How does a small helical protein get a grip on a surface that mixes exposed backbone, greasy side chains and charge? That was the problem posed by this site on archaemetzincin from Aquificota. It offered a strand edge in need of hydrogen bonds, a cluster of histidines, a hydrophobic loop, and a helix with a lysine among its leucines. Every structure and binding outcome here came from computation, not measurement.

The target sequence was: MNIRFIRLQPYSPEDNIDKNLLTGRLVEIFKTPVMWNSPVMIPQIAFDNYRNQYLGSYFLKDLLKFKKDNEIILGIVSKDLYEPELNFVFGVASPLTKTAVISTYRLHNSFYGIPENYEIFMDRVTKEAVHEIGHTLGLGHCPNPECVMHFSNSIEDTDRKSYYFCPSCYKKVLSSLGL

The starting minibinder, 73 residues long, was: MTDEEIRQKQAELQENSPEYRAVKRRFREVAEDPSLSPEEKEKEFMKLLEKKGKLVGAEDNLEDLAAAFFVPN

The two are predicted to dock like this:
């Protein structure tokens, strides 16, 4: 696999993300340059009125418009996402197209009725970004609850884990990147 | 086939085709298999994509179908 860049594609309306912080963390982990695109309009065709949510997998197709060869592209959405079998998703990823999307909607403390903490929010964003990029590199879920590849069915699962890969998962990441 | 026709056919197959459901199940098994390298997983995903294309009737649309092979969460 010959990945030259990780591309970050925000969708409007944007959440308040510290782009320099996220970039630095992703470069540290993946040893790969990170590039930010300008935001694009969220595709309303993906919206489900009954759920008040957007279909997450639609973004994987939409991101192909902005993806170049030899890149991973990660969409960042501030609205809530779903898949038909699930009440919501934090993100989805396609290993075949190297596309992924995350939602920041449920990463805010205010979603859970507690005071905001920006450091916790950015750690959650980092964890979800690293996790979905890991899927694009062919990683599955890890049984170690502290590994970033561990399941996150709730925000508590996300808060328990690190944004770093465990050693065995990280070997797979480096192998996938040819490092 | 148009994107909407493909989506409608996939919904029908999900309801009515054990073979289609088996392709989706196998994709998830491959995605989670810790014994497979990234390269081995990619080969298996391509076989499953081809099967999906035949079942949907979209063998000329495999690139369009590839994004639909995804891992939630």
């Amino acid at each position: 696999m010959n990945i030259r860049f990780i591309r970050l594609q925000p969708y409007s309306p944007e959440d308040n993300i510290d782009k320099n912080l996220l970039t630095g963390r992703l470069v540290e982990i993946f040893k790969t340059p990170v590039m930010w695109n300008s935001p694009v309009m969220i595709p309303q065709i993906a919206f489900d009125n009954y759920r008040n949510q957007y279909l997450g997998s639609y973004f994987l197709k939409d991101l192909l418009k902005f993806k170049k060869d030899n890149e991973i592209i990660l969409g960042i959405v501030s609205k809530d996402l779903y898949e038909p079998e699930l009440n919501f998703v934090f993100g989805v990823a396609s290993p075949l197209t190297k596309t992924a999307v995350i939602s920041t909607y449920r990463l805010h403390n205010s979603f859970y009725g507690i005071p905001e903490n920006y450091e916790i929010f950015m750690d959650r964003v980092t964890k979800e970004a690293v996790h979905e990029i890991g899927h694009t590199l062919g990683l599955g879920h890890c049984p170690n609850p502290e590994c970033v590849m561990h399941f996150s069915n709730s925000i508590e699962d996300t808060d328990r884990k690190s944004y770093y890969f465990c050693p065995s998962c990280y070997k797979k990441v480096l192998s996938s990147l040819g490092l | 086939m148009t994107d909407e026709e493909i989506r409608q056919k996939q919904a029908e197959l999900q309801e009515n085709s054990p073979e289609y459901r088996a392709v989706k199940r196998r994709f998830r098994e491959v995605a989670e298999d810790p014994s497979l390298s990234p390269e081995e997983k990619e080969k298996e995903f391509m076989k499953l994509l081809e099967k999906k294309g035949k079942l949907v009737g979209a063998e000329d649309n495999l690139e369009d179908l590839a994004a639909a092979f995804f891992v939630p969460n």

The binder laid its tail, F69 to N73, along target strand G91 to S94. Its second and third helices covered target P95 and L96, while its first and fourth met the target helix bearing K61. This was the initial working design, and each mutant was compared with the working design of the moment.

The first mutant, P38L in the binder's third helix, was predicted to bind about as well as the start. Proline and leucine both rested against target S176, so the larger side chain found no new partner. Proline stayed.

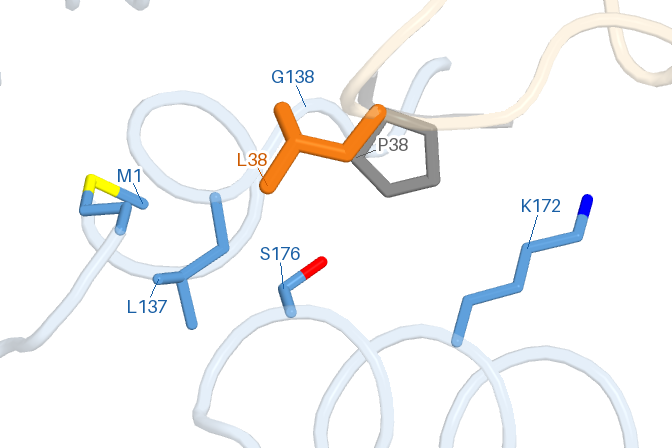
P38L near target L137, G138, K172 and S176, with the old side chain in gray, the new one in orange and target residues in blue. The close-ups each come from a single predicted structure, whose polar contacts are dashed; the description keeps to bonds found in a majority of the models.

The tail swaps F69I, F70W and V71M were together expected to reduce affinity, and were dropped. I69 and M71 preserved their predecessors' contacts, but W70 lost target L60 and S94. Elsewhere, binder F27 left target P95, though binder Q14 and D64 picked up contacts. The indole may have been too bulky, but it was never tested alone.

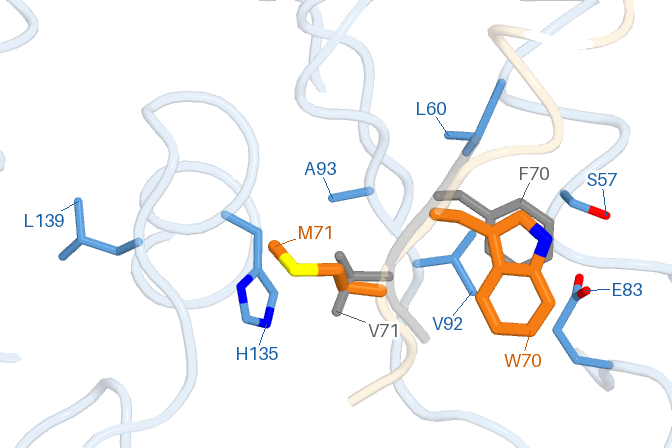
F70W and V71M with target S57, L60, E83, V92, A93 and H135.

With A68Y, in the fourth helix, the design was predicted to bind far better. Alanine had made no steady contact, whereas tyrosine reached target S57 and K61. An aromatic ring can lie along the methylenes of a lysine while its hydroxyl remains solvated, and that added packing probably explained the gain. This mutant became the working design.

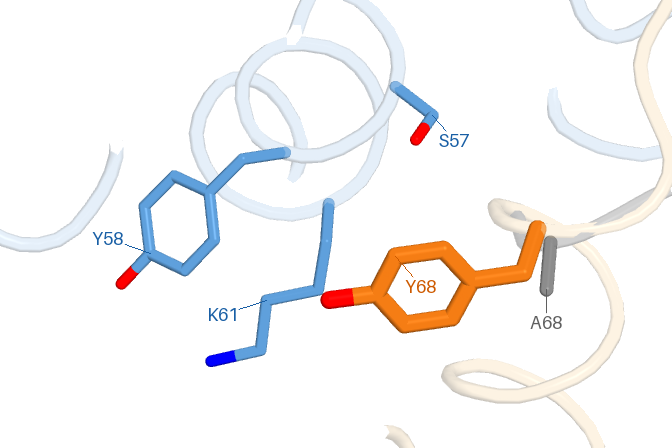
A68Y with target S57, Y58 and K61.

Next came R7N in the first helix with V71T and N73Y in the tail, a mutant predicted to bind far worse. Binder R7 had touched target Y58, V71 had lain against target H135, and N73 had hydrogen-bonded to target F90, G91, H131 and H141. The mutant could not be placed reliably on the target, so there were no new contacts to interpret, and it was set aside.

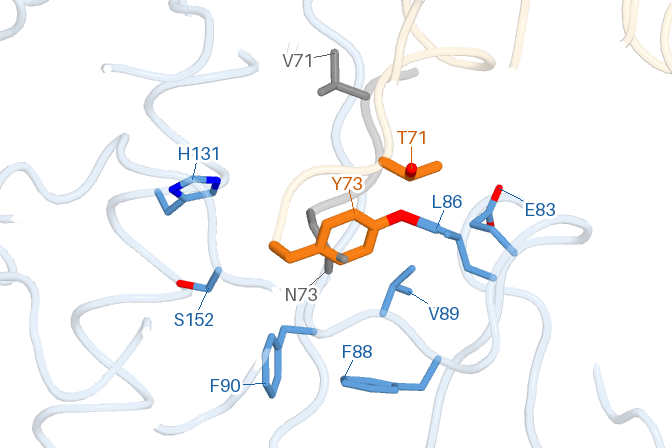
N73Y and V71T with target F88, V89, F90 and H131.

Combining F45M in the third helix, A67V in the fourth and N73Q was expected to reduce affinity. M45 still covered target P95 and L96, V67 added target L64 and T97, and Q73 retained the asparagine's hydrogen bonds. However, binder R7, E63 and Y68 lost target Y58, L64 and S57, respectively. Perhaps the added bulk shifted the helices, though no single swap could be blamed. None was kept.

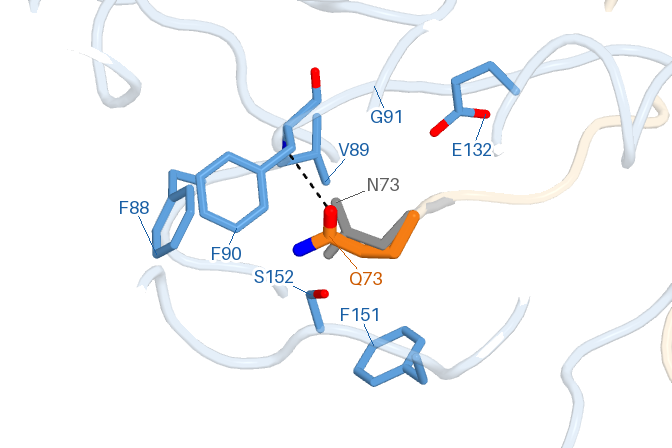
N73Q with target V89, F90, G91 and E132.

A mutant carrying E32D, E39A and D64V, in the second, third and fourth helices, was also predicted to bind worse. Binder position 39 had no steady contact either way, and position 64 stayed against target K61. D32 kept the hydrogen bonds to target H141 but, being a methylene shorter, no longer packed against it. That was a plausible but unproven cause, and the working design stood.

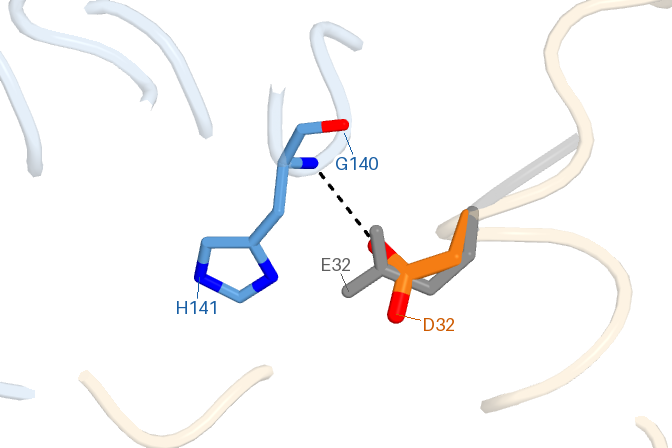
E32D with target G140 and H141.

D3E, F45Q and D64F together left predicted affinity about the same, and were not adopted. In the first helix, E3 formed a salt bridge with target K61, which F64 also touched, as the aspartate had. Q45 held target L96 but let go of P95, while binder F27 gained L96. Small gains and losses may have cancelled.

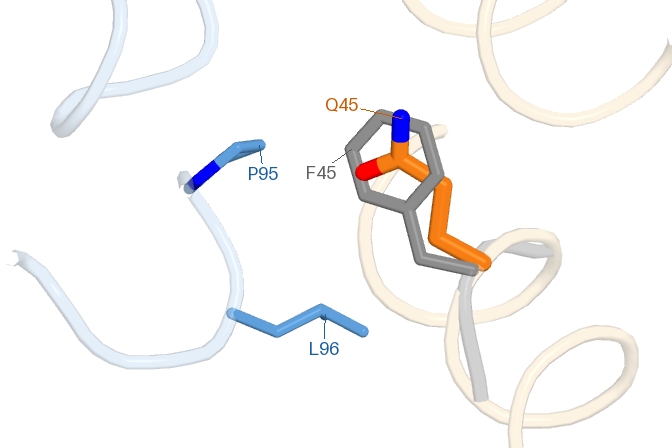
F45Q with target P95 and L96.

On its own, D3F was expected to reduce affinity. The ring kept target K61 and added Y58, but binder R7 lost its own contact with Y58. The swap also removed a negative charge beside the lysine, and a new salt bridge from binder D64 apparently did not compensate. D3 remained.

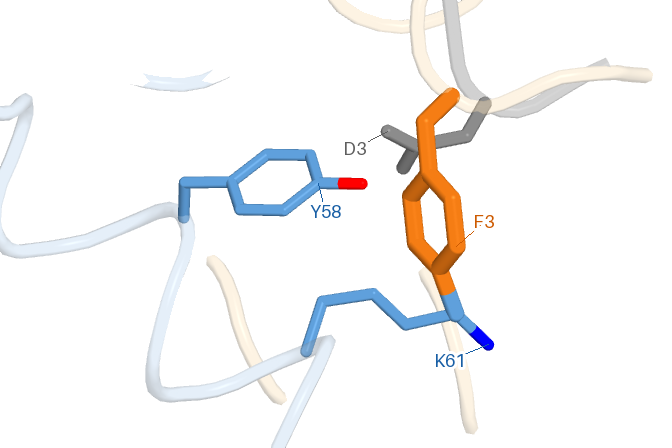
D3F with target Y58 and K61.

At the tip of the tail, N73L was predicted to bind far worse. Leucine still touched target V89, and its backbone still bonded to target G91, H131 and H141. What vanished was the side-chain hydrogen bond to the backbone of target F90. Leaving that polar group facing a hydrocarbon was probably costly, and asparagine was retained.

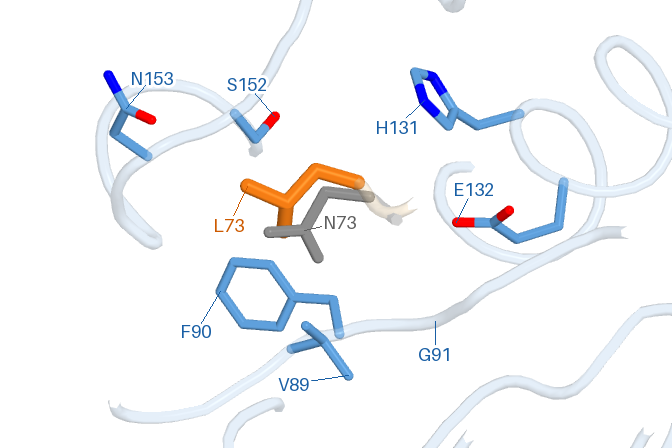
N73L with target V89, F90, G91 and H131.

The D3N mutant was predicted to bind worse, and was discarded. Asparagine lay against target K61 much as aspartate had, while binder E63 lost target L64 and binder N73 gained a backbone hydrogen bond to target H135. Since this swap preserved shape and removed charge, it suggested, together with D3F, that an acid near the lysine mattered.

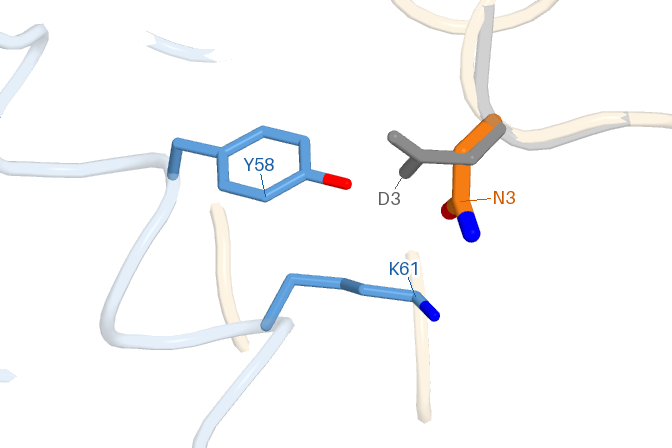
D3N with target Y58 and K61.

Back in the tail, V71D was expected to reduce affinity sharply. Valine had paired its backbone with target A93 and set its side chain against target H135. The mutant gave no trustworthy arrangement of the complex, so I can only infer that burying a carboxylate there was expensive. Valine stayed.

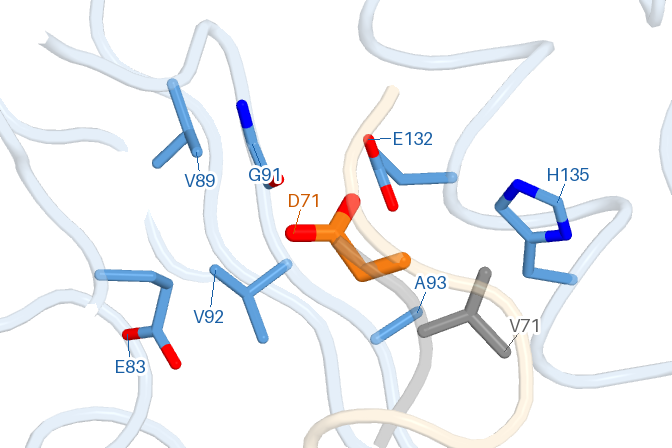
V71D with target E83, A93, E132 and H135.

F45Q and K52A in the third helix, joined by F70I, were expected to enhance affinity. I70 kept target S57, L60, E83 and V92, giving up S94. Q45 again held only target L96, and position 52 had no steady contact before or after. Binder F27 and V71 gained target L96 and P95, respectively, while binder A66 lost L96 and F69 lost its backbone bond to S94. A smaller, branched residue may have let the tail resettle, but the credit belonged to the group. All three swaps entered the working design.

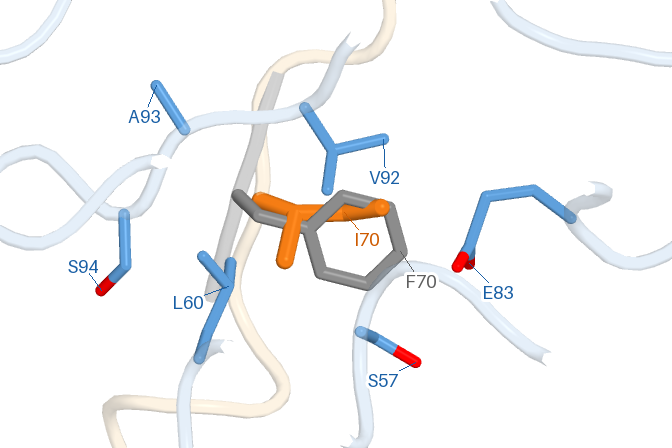
F70I with target S57, L60, E83, V92 and S94.

D64V, now alone, was predicted to bind better and was carried forward. Aspartate had only grazed target K61 and L64, whereas valine settled against K61, presumably along its hydrocarbon stem. The same swap had appeared in a losing trio, which hinted that its companions were responsible, although the background had changed since.

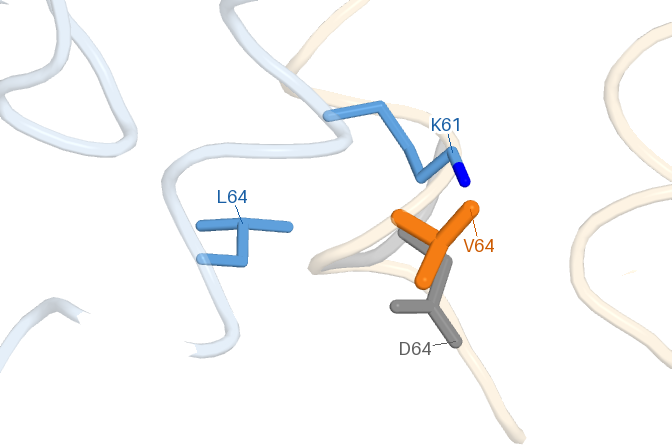
D64V with target K61 and L64.

A22E, in the second helix, made no appreciable difference to predicted binding. Neither residue steadily touched the target, and the loss of contact between binder P38 and target G138 seemed to matter little. Alanine was kept.

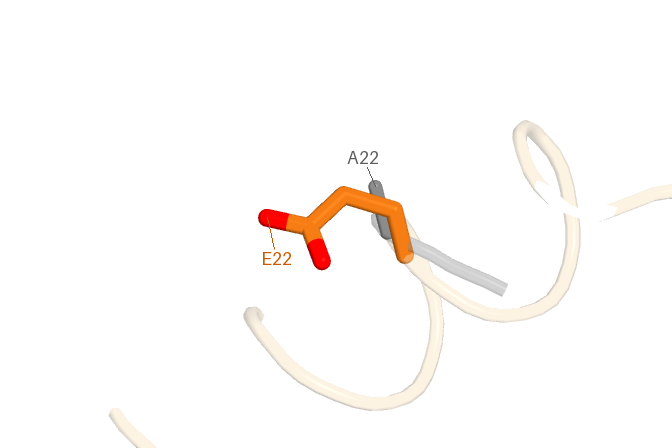
A22E, with no target residue near enough to be drawn.

The mutant with R7L, L49M and F69M was predicted to bind about as well as the working design, and did not replace it. L7 added target I45 to Y58, M49 in the third helix stayed on target L96, and M69, like the phenylalanine, merely brushed the target around S94. The first helix gained other contacts too, including a salt bridge from D3 to target K61, while binder P38 lost target G138. The contacts did not explain why this brought no benefit.

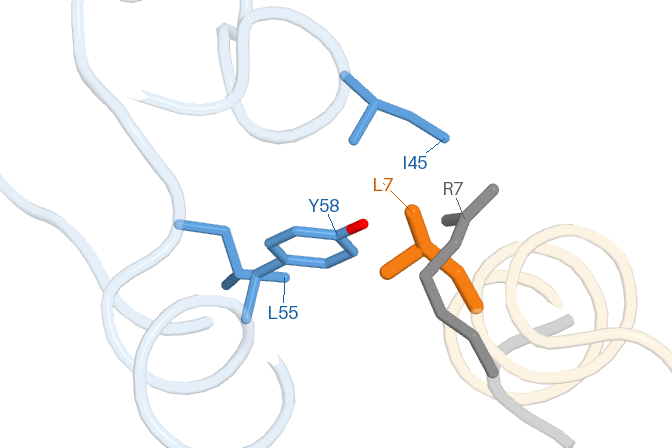
R7L with target I45, L55 and Y58.

E50R, A66G and I70V were likewise expected to leave affinity about unchanged, and were not taken up. Binder position 50 had no steady partner with either charge. G66 kept the hydrogen bond to target S94, which needed only backbone. V70 held target L60 but lost E83 and V92, suggesting that those contacts were dispensable in this combination.

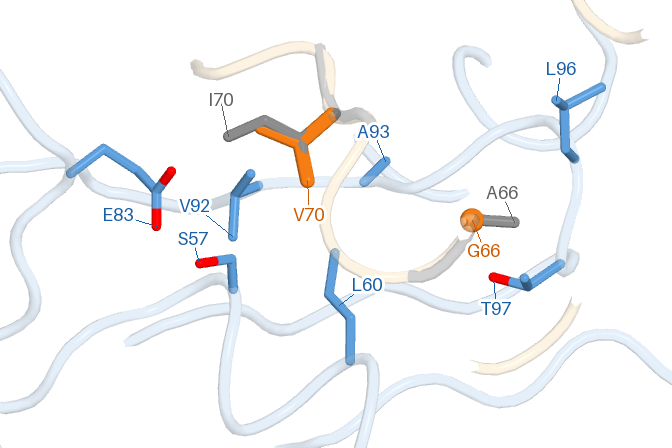
I70V and A66G with target L60, E83, V92 and L96.

The best design of the series therefore carried F45Q, K52A, D64V, A68Y and F70I. It was predicted to bind far better than the start, with a confidently modelled interface.

Its sequence was: MTDEEIRQKQAELQENSPEYRAVKRRFREVAEDPSLSPEEKEKEQMKLLEKAGKLVGAEDNLEVLAAYFIVPN

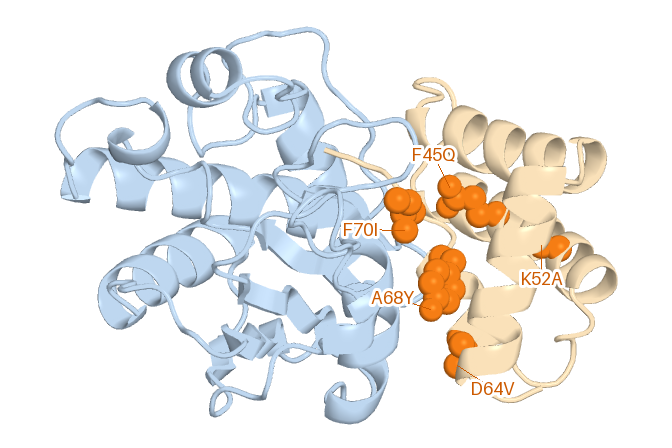
The whole final complex, with the target in pale blue, the binder in pale orange and side chains that differ from the start as orange spheres.

So what did this target want from a binder? Along its strand, the predictions favored a tail paired backbone to backbone, with nonpolar valine at binder position 71 and asparagine at 73 to bond with target F90. Binder position 70 accommodated a branched aliphatic residue, though only in combined swaps. Around target K61, they favored an aromatic ring at binder position 68, a compact hydrophobe at 64 and an acid at 3. The best design also kept E32 against target H141, and F27, M46 and L49 over target L96.

The things to avoid, by these predictions, were an acid at binder position 71, a hydrophobe at 73 and loss of the charge at 3, with weaker evidence against a very large ring at 70 or a shorter acid at 32. Extra contacts alone did not reliably raise predicted affinity; the chemistry of each side chain seemed to count for more.